# A minibinder on an archaeal ArsR-type domain

The surface covered by this binder is mostly helical, drawing together segments from near both ends of the target chain and mixing hydrophobic with charged side chains. The target is an archaeal HTH arsR-type domain-containing protein, and the binder has 91 residues. All structures and effects on binding here are computed predictions, not measurements.

Target sequence: MDGDEIPPLDRVLSSSGRIRILTLLSKVEQLHLTEIAKRTDQNYSATERHLSDLSQAGIVEERDYGRVRVFKLNLNNDRAKLLHELILRWNHNQEAGPIQAQA

Starting binder: MLEVDKRKLREYMAAFRRENPSISDRLLRLAGKVASEAIENDDDVEDVMERYASELEGYSPKEVRLFKSAAYYVFVLLAFDVAYEIEKAAQ

Computed backbone of the complex, before any changes:
């Protein structure tokens, strides 16, 4: 197995489905595959494919608890740290609302 | 069903033009169309760009690269907006 091959970052961001997964996993510590699919509004096979791609990119890590497949952001990876920070700042700006005036 | 917020689409296209004033109106509109289609169809933005390859005939390599940058820029911003709304609604 070629364990050191990492896809380019733009391949991570070319799918709305992968971006949805990253956004969800930025808000939780970890989550099992079925719940990820449900909360990202994706079918199971598409979700599994995206998580596989994210794992190969080193962005997500899988924890296998026997019958349950659990996933989390791999915050030991610098790209995953940057994506996590980006997502948190993006969502914070969305919660700030439409106001641009100084208070 | 995920519809693109047209106000956001126009905002992100305008933001790209401000940073990249050399992009032609036609290529910017095509980039917005590609980004919208990728969101609405839940398609990979690279695959959508390939479907519009004939629309790029006659443009220089520099112009084609600028178009692709615009499409990615608008797409990624829209995709993060959609992801935020989906995650918020799922709580």
């Amino acid at each position: 197995m070629d364990g050191d091959e990492i896809p380019p970052l733009d391949r991570v961001l070319s799918s709305s489905g992968r971006i949805r997964i990253l956004t969800l996993l930025s808000k939780v510590e970890q989550l099992h595959l079925t719940e990820i699919a449900k909360r990202t509004d994706q079918n199971y096979s598409a979700t599994e494919r995206h998580l596989s791609d994210l794992s190969q990119a080193g962005i997500v890590e899988e924890r296998d608890y026997g019958r349950v497949r659990v996933f989390k952001l791999n915050l030991n990876n610098d790209r995953a740290k940057l994506l996590h920070e980006l997502i948190l700042r993006w969502n914070h700006n969305q919660e700030a609302g439409p106001i641009q005036a100084q208070a | 069903m995920l519809e693109v917020d047209k106000r956001k689409l126009r905002e992100y296209m305008a933001a790209f033009r401000r940073e990249n004033p050399s992009i032609s109106d036609r290529l910017l509109r095509l980039a917005g169309k590609v980004a919208s289609e990728a969101i609405e169809n839940d398609d990979d933005v690279e695959d959508v760009m390939e479907r519009y390859a004939s629309e790029l005939e006659g443009y220089s390599p520099k112009e084609v690269r600028l178009f692709k940058s615009a499409a990615y820029y608008v797409f990624v911003l829209l995709a993060f907006d959609v992801a935020y709304e989906i995650e918020k609604a799922a709580q």

Every substitution is in the binder, and each trial modifies the running best, initially the starting design.

## Helix 4 and the acidic loop

The first trial, L77P, changes a helix 4 leucine that rests against target W90. Here the substitution is predicted to keep binding steady, and it is not adopted. Proline still touches W90, which may explain why a residue that often disrupts helices is tolerated.

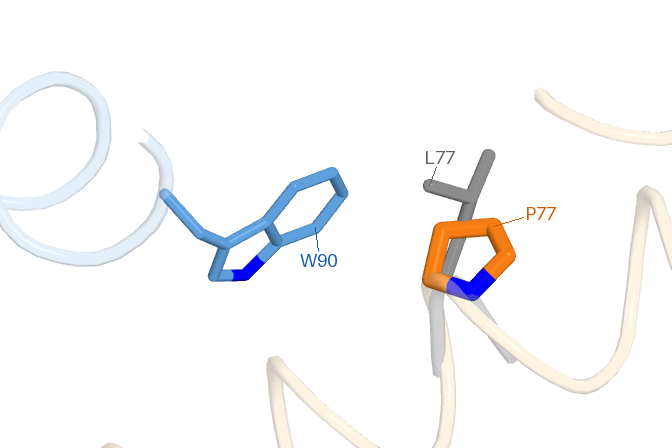
L77P beside target W90, with the old side chain gray, the new one orange and target residues blue. Only one of the repeated predictions is pictured each time, with dashes for its possible hydrogen bonds; the description keeps to bonds found in a majority of the models.

A79V enlarges an alanine lying against target S16 and I19. Under A79V, predicted binding is far worse, and no reliable bound arrangement emerges. The branched valine probably needs more room than this spot offers.

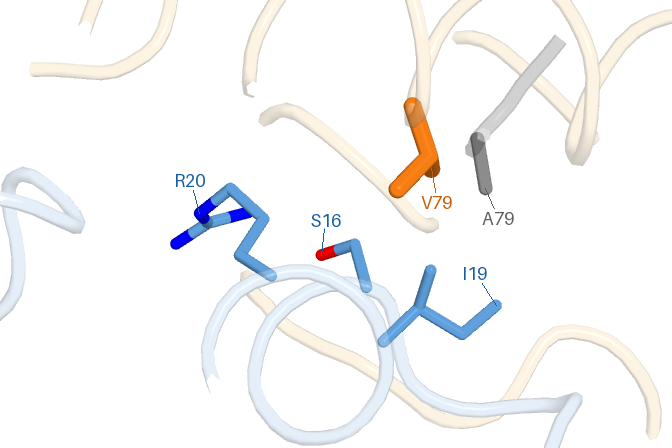
A79V with target S16, I19 and R20.

D44E lengthens a loop aspartate that touches and hydrogen-bonds to target S14 and forms a salt bridge with R18. With D44E, the binder likely ranks above the running best, and the substitution is carried forward. Glutamate keeps both polar links, while binder D42 trades its salt bridge with target R20 for a hydrogen bond to the G17 backbone. The gain may come from this resettling of the loop.

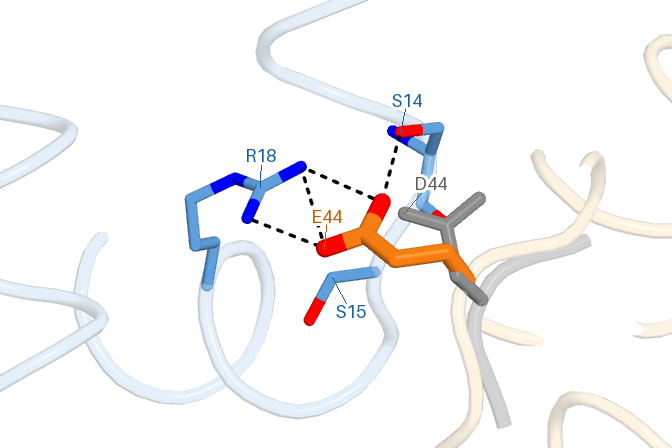
D44E with target S14, S15 and R18.

## The central face of helix 4

D81N/A83P alters an aspartate hydrogen-bonded to target Q94 and an alanine nestled against I19, R20 and T23. The pair is predicted to be strongly affinity-reducing, with no dependable placement of the binder. Proline could distort the helix, but the two effects cannot be separated.

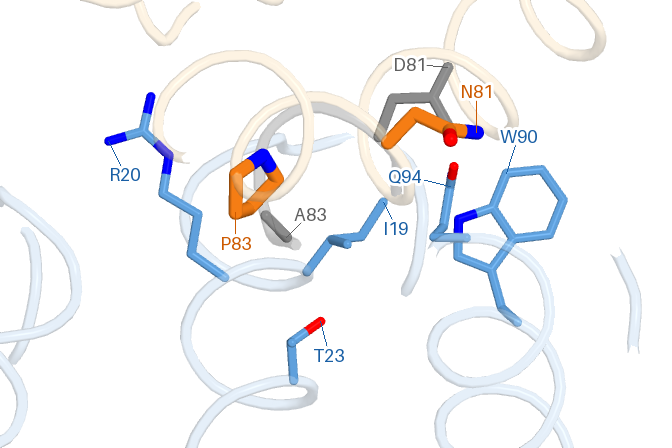
D81N/A83P overlaid on the earlier design's pose, with target I19, R20, T23, W90 and Q94.

A79M revisits the alanine that now only grazes target S16 and I19. The model suggests that A79M leaves affinity far lower than before, again without a trustworthy pose. Methionine is flexible and unbranched, so size seems to be the problem it shares with valine.

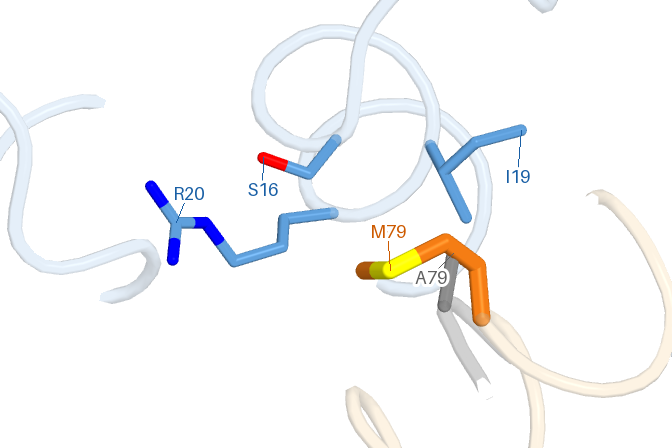
A79M with target S16, I19 and R20.

Y84E replaces a tyrosine lying across target N91, Q94 and E95. Here the substitution lowers predicted binding. Glutamate forms a salt bridge with target K27, but the ring's contacts vanish and binder F80 loses target L86. An exposed charge pair apparently cannot replace that broad packing.

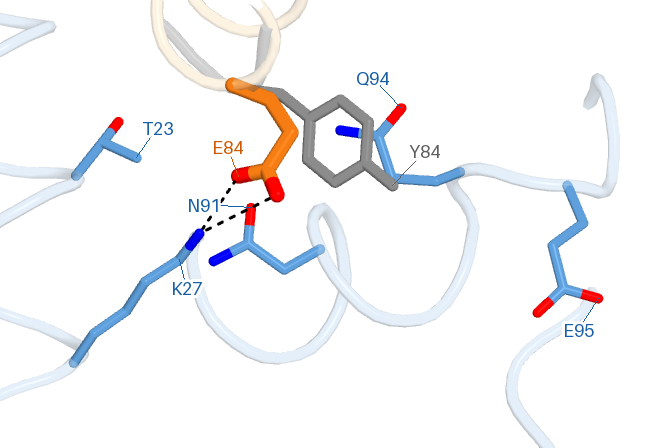
Y84E with target T23, K27, N91, Q94 and E95.

A83D introduces a charge where alanine meets target I19, R20 and T23. Under A83D, binding is expected to be much worse, and the binder finds no convincing position. Although R20 is close, a larger side chain that is costly to strip of water probably fits this snug site poorly.

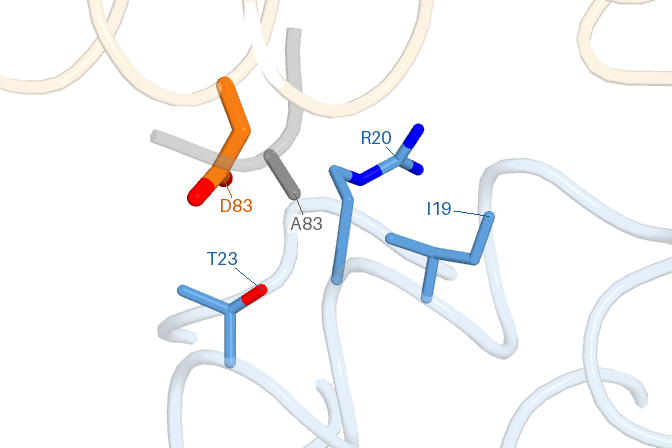
A83D with target I19, R20 and T23.

F80V shrinks a phenylalanine seated among target I19, L86, I87 and W90. With F80V, the binder likely ranks far below the running best. Valine only brushes I19, T23 and N91, and binder A83 loses I19. It seems too short to fill this hydrophobic pocket.

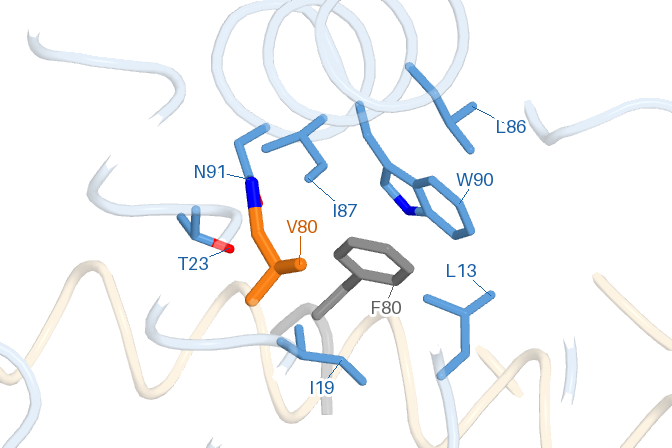
F80V with target L13, I19, T23, L86, I87, W90 and N91.

E46R/F80W enlarges that same phenylalanine and reverses the charge of a helix 3 glutamate that skims target R11. The prediction classes this pair as strongly affinity-reducing. Arginine sits near the like-charged R11, while tryptophan keeps I19, L86 and W90 but loses I87. Repulsion, crowding or both could be responsible.

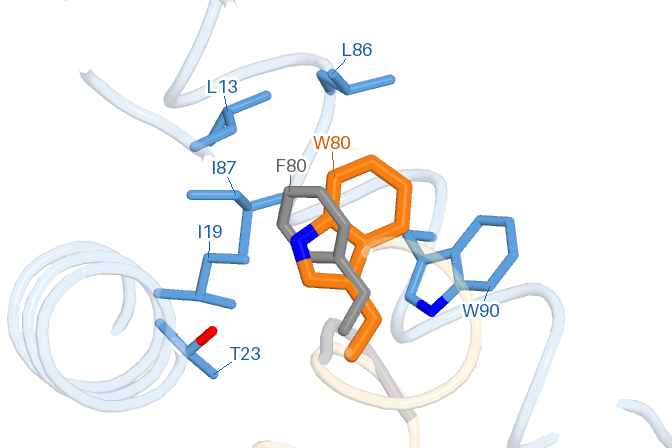
F80W with target L13, I19, T23, L86, I87 and W90.

## Around the rim

I86L reshapes a helix 4 isoleucine touching target R20 and T40. The model suggests that I86L leaves affinity lower than before. Leucine keeps only R20, binder E87 loses its salt bridge with target K27, and binder A90 leaves target R39. Isoleucine's branching may seat this end of the helix better.

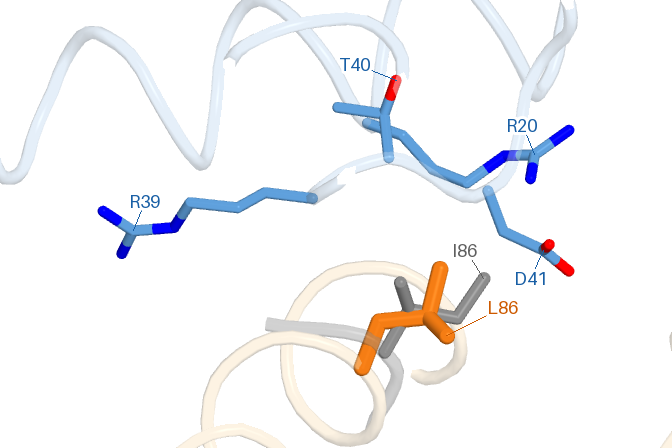
I86L with target R20, R39, T40 and D41.

I39T/D81V changes a helix 2 isoleucine in faint contact with target S16 and R20, plus the aspartate bonded to Q94. Here the pair is predicted to lower binding. Threonine remains marginal, while valine leans on target W90 and gives up the hydrogen bond. That loss is a plausible cause, though neither substitution is tested alone.

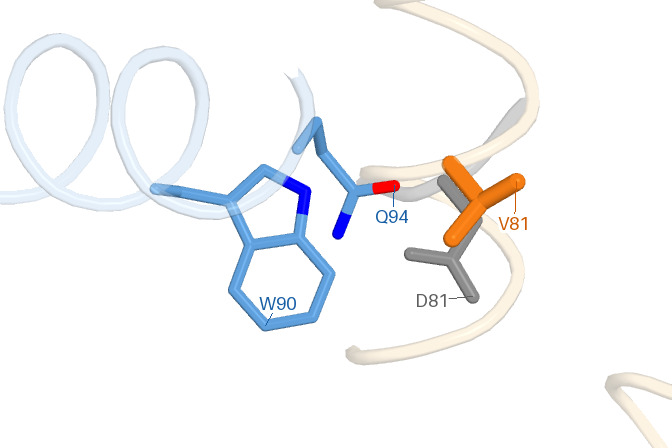
D81V with target W90 and Q94.

D42H replaces the loop aspartate that hydrogen-bonds to the backbone of target G17. Under D42H, predicted binding is far worse. Histidine makes only glancing contact with target R20, and binder E87 loses L24 and K27. G17 lies near the start of a helix, where exposed backbone NH groups probably favor a compact carboxylate.

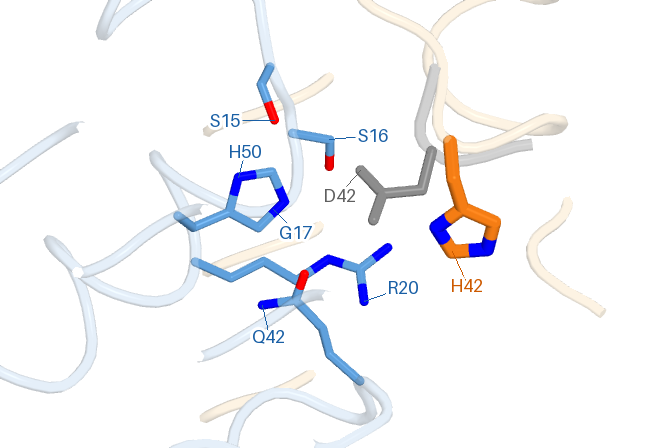
D42H with target S15, S16, G17, R20, Q42 and H50.

Y12K/V45A changes a helix 1 tyrosine at the fringe of target W90 and a helix 3 valine that touches S14 and bonds to it backbone to backbone. With this pair, the binder likely ranks below the running best. Both replacements keep those contacts, so the interface offers no clear explanation.

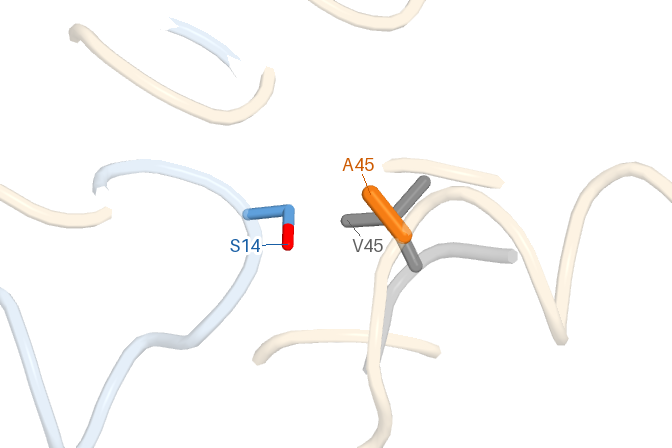
V45A with target S14.

## The S14 patch and the I19 pocket

E46S shortens the glutamate that skims target R11. It is predicted to be affinity-reducing. Serine makes no lasting contact with the target, suggesting that this position benefits from a longer reach.

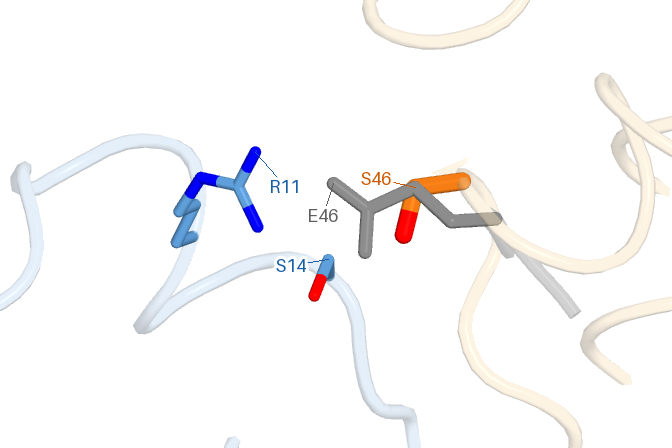
E46S with target R11 and S14.

E44D/F80L restores aspartate at the position bonded to target S14 and R18, and replaces the phenylalanine among I19, L86, I87 and W90. The model suggests that the pair leaves affinity higher than before, and it becomes the running best. D44 keeps both polar links, leucine contacts I19 and W90, and binder Y12 settles against W90.

This design differs from the start only by F80L, yet outranks a design that had already beaten the start, so leucine appears beneficial in itself. It may fill the pocket while letting its neighbors sit closer.

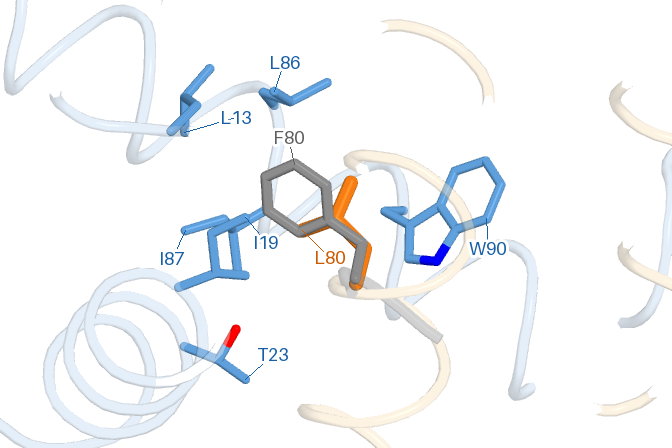
F80L with target L13, I19, T23, L86, I87 and W90.

L80V shortens the leucine now touching target I19 and W90. Here the substitution sharply lowers predicted binding. Valine scarcely reaches I19 and T23, and the binder's D44 salt bridge and D81 hydrogen bond disappear. As with F80V, an underfilled pocket seems to unsettle the wider interface.

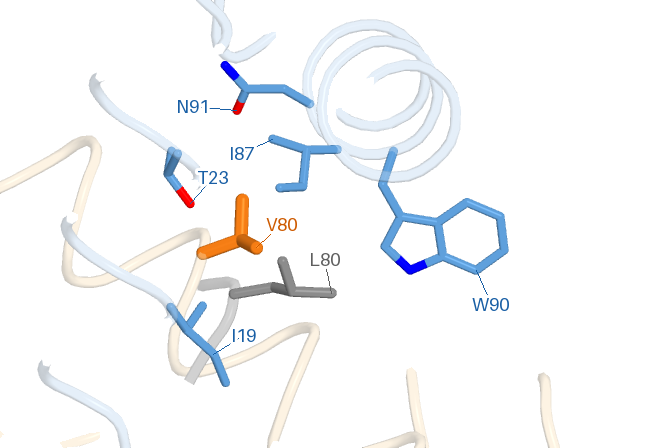
L80V with target I19, T23, I87, W90 and N91.

E46Y replaces a glutamate that now sits near the like-charged target D10. Under E46Y, predicted binding is better, and the substitution is kept. Tyrosine hydrogen-bonds to D10 and lies against D10, R11 and S14, while binder Y72 gains contact with target L13. Serine also removed the charge but fared worse, so the ring's packing and its hydroxyl's reach probably matter.

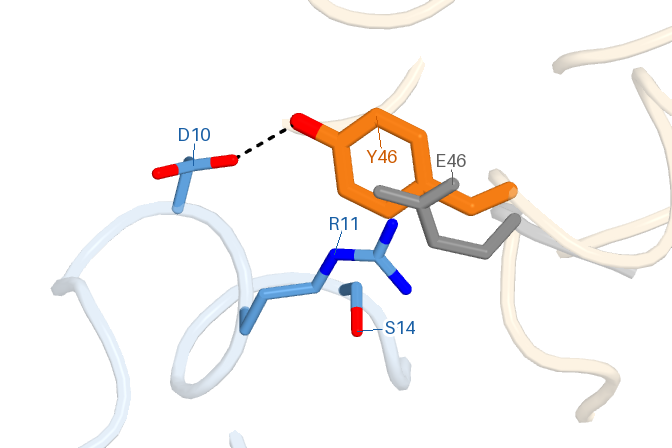
E46Y with target D10, R11 and S14.

## The whole interface

The best design overall is the starting binder with E46Y/F80L. It is predicted to bind far better than the start, and its interface is modelled with confidence.

Final binder: MLEVDKRKLREYMAAFRRENPSISDRLLRLAGKVASEAIENDDDVYDVMERYASELEGYSPKEVRLFKSAAYYVFVLLALDVAYEIEKAAQ

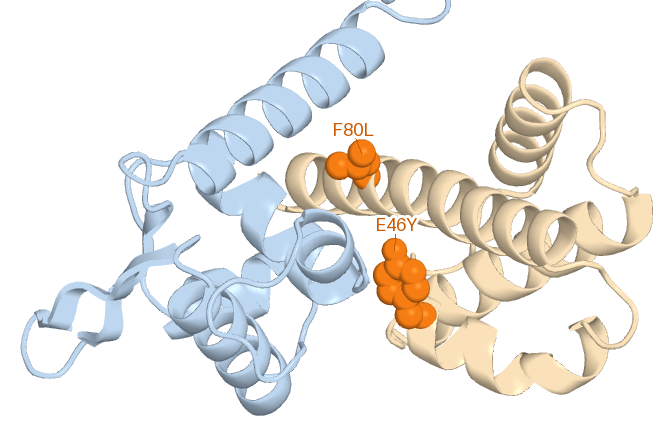
The final complex, with the target pale blue, the binder pale orange and side chains that differ from the start as orange spheres.

Along binder helix 4, the predictions favor leucine at 80 to occupy the pocket formed by target I19, L86 and W90, with phenylalanine workable and valine too short. Alanines at 79 and 83 appear to let the helix approach target S16 to T23 closely. Y84 supplies a broad ring against target N91, Q94 and E95, and I86 suits target R20 and T40. D81 and E87 add polar links, although neither is varied alone.

In the loop and helix 3, the predictions favor aspartate at 42 near target G17, either acidic residue at 44 for S14 and R18, and tyrosine at 46 over D10 and R11. They argue against extra bulk at 79, aspartate at 83, histidine at 42, serine at 46, and trading the ring at 84 for a salt bridge.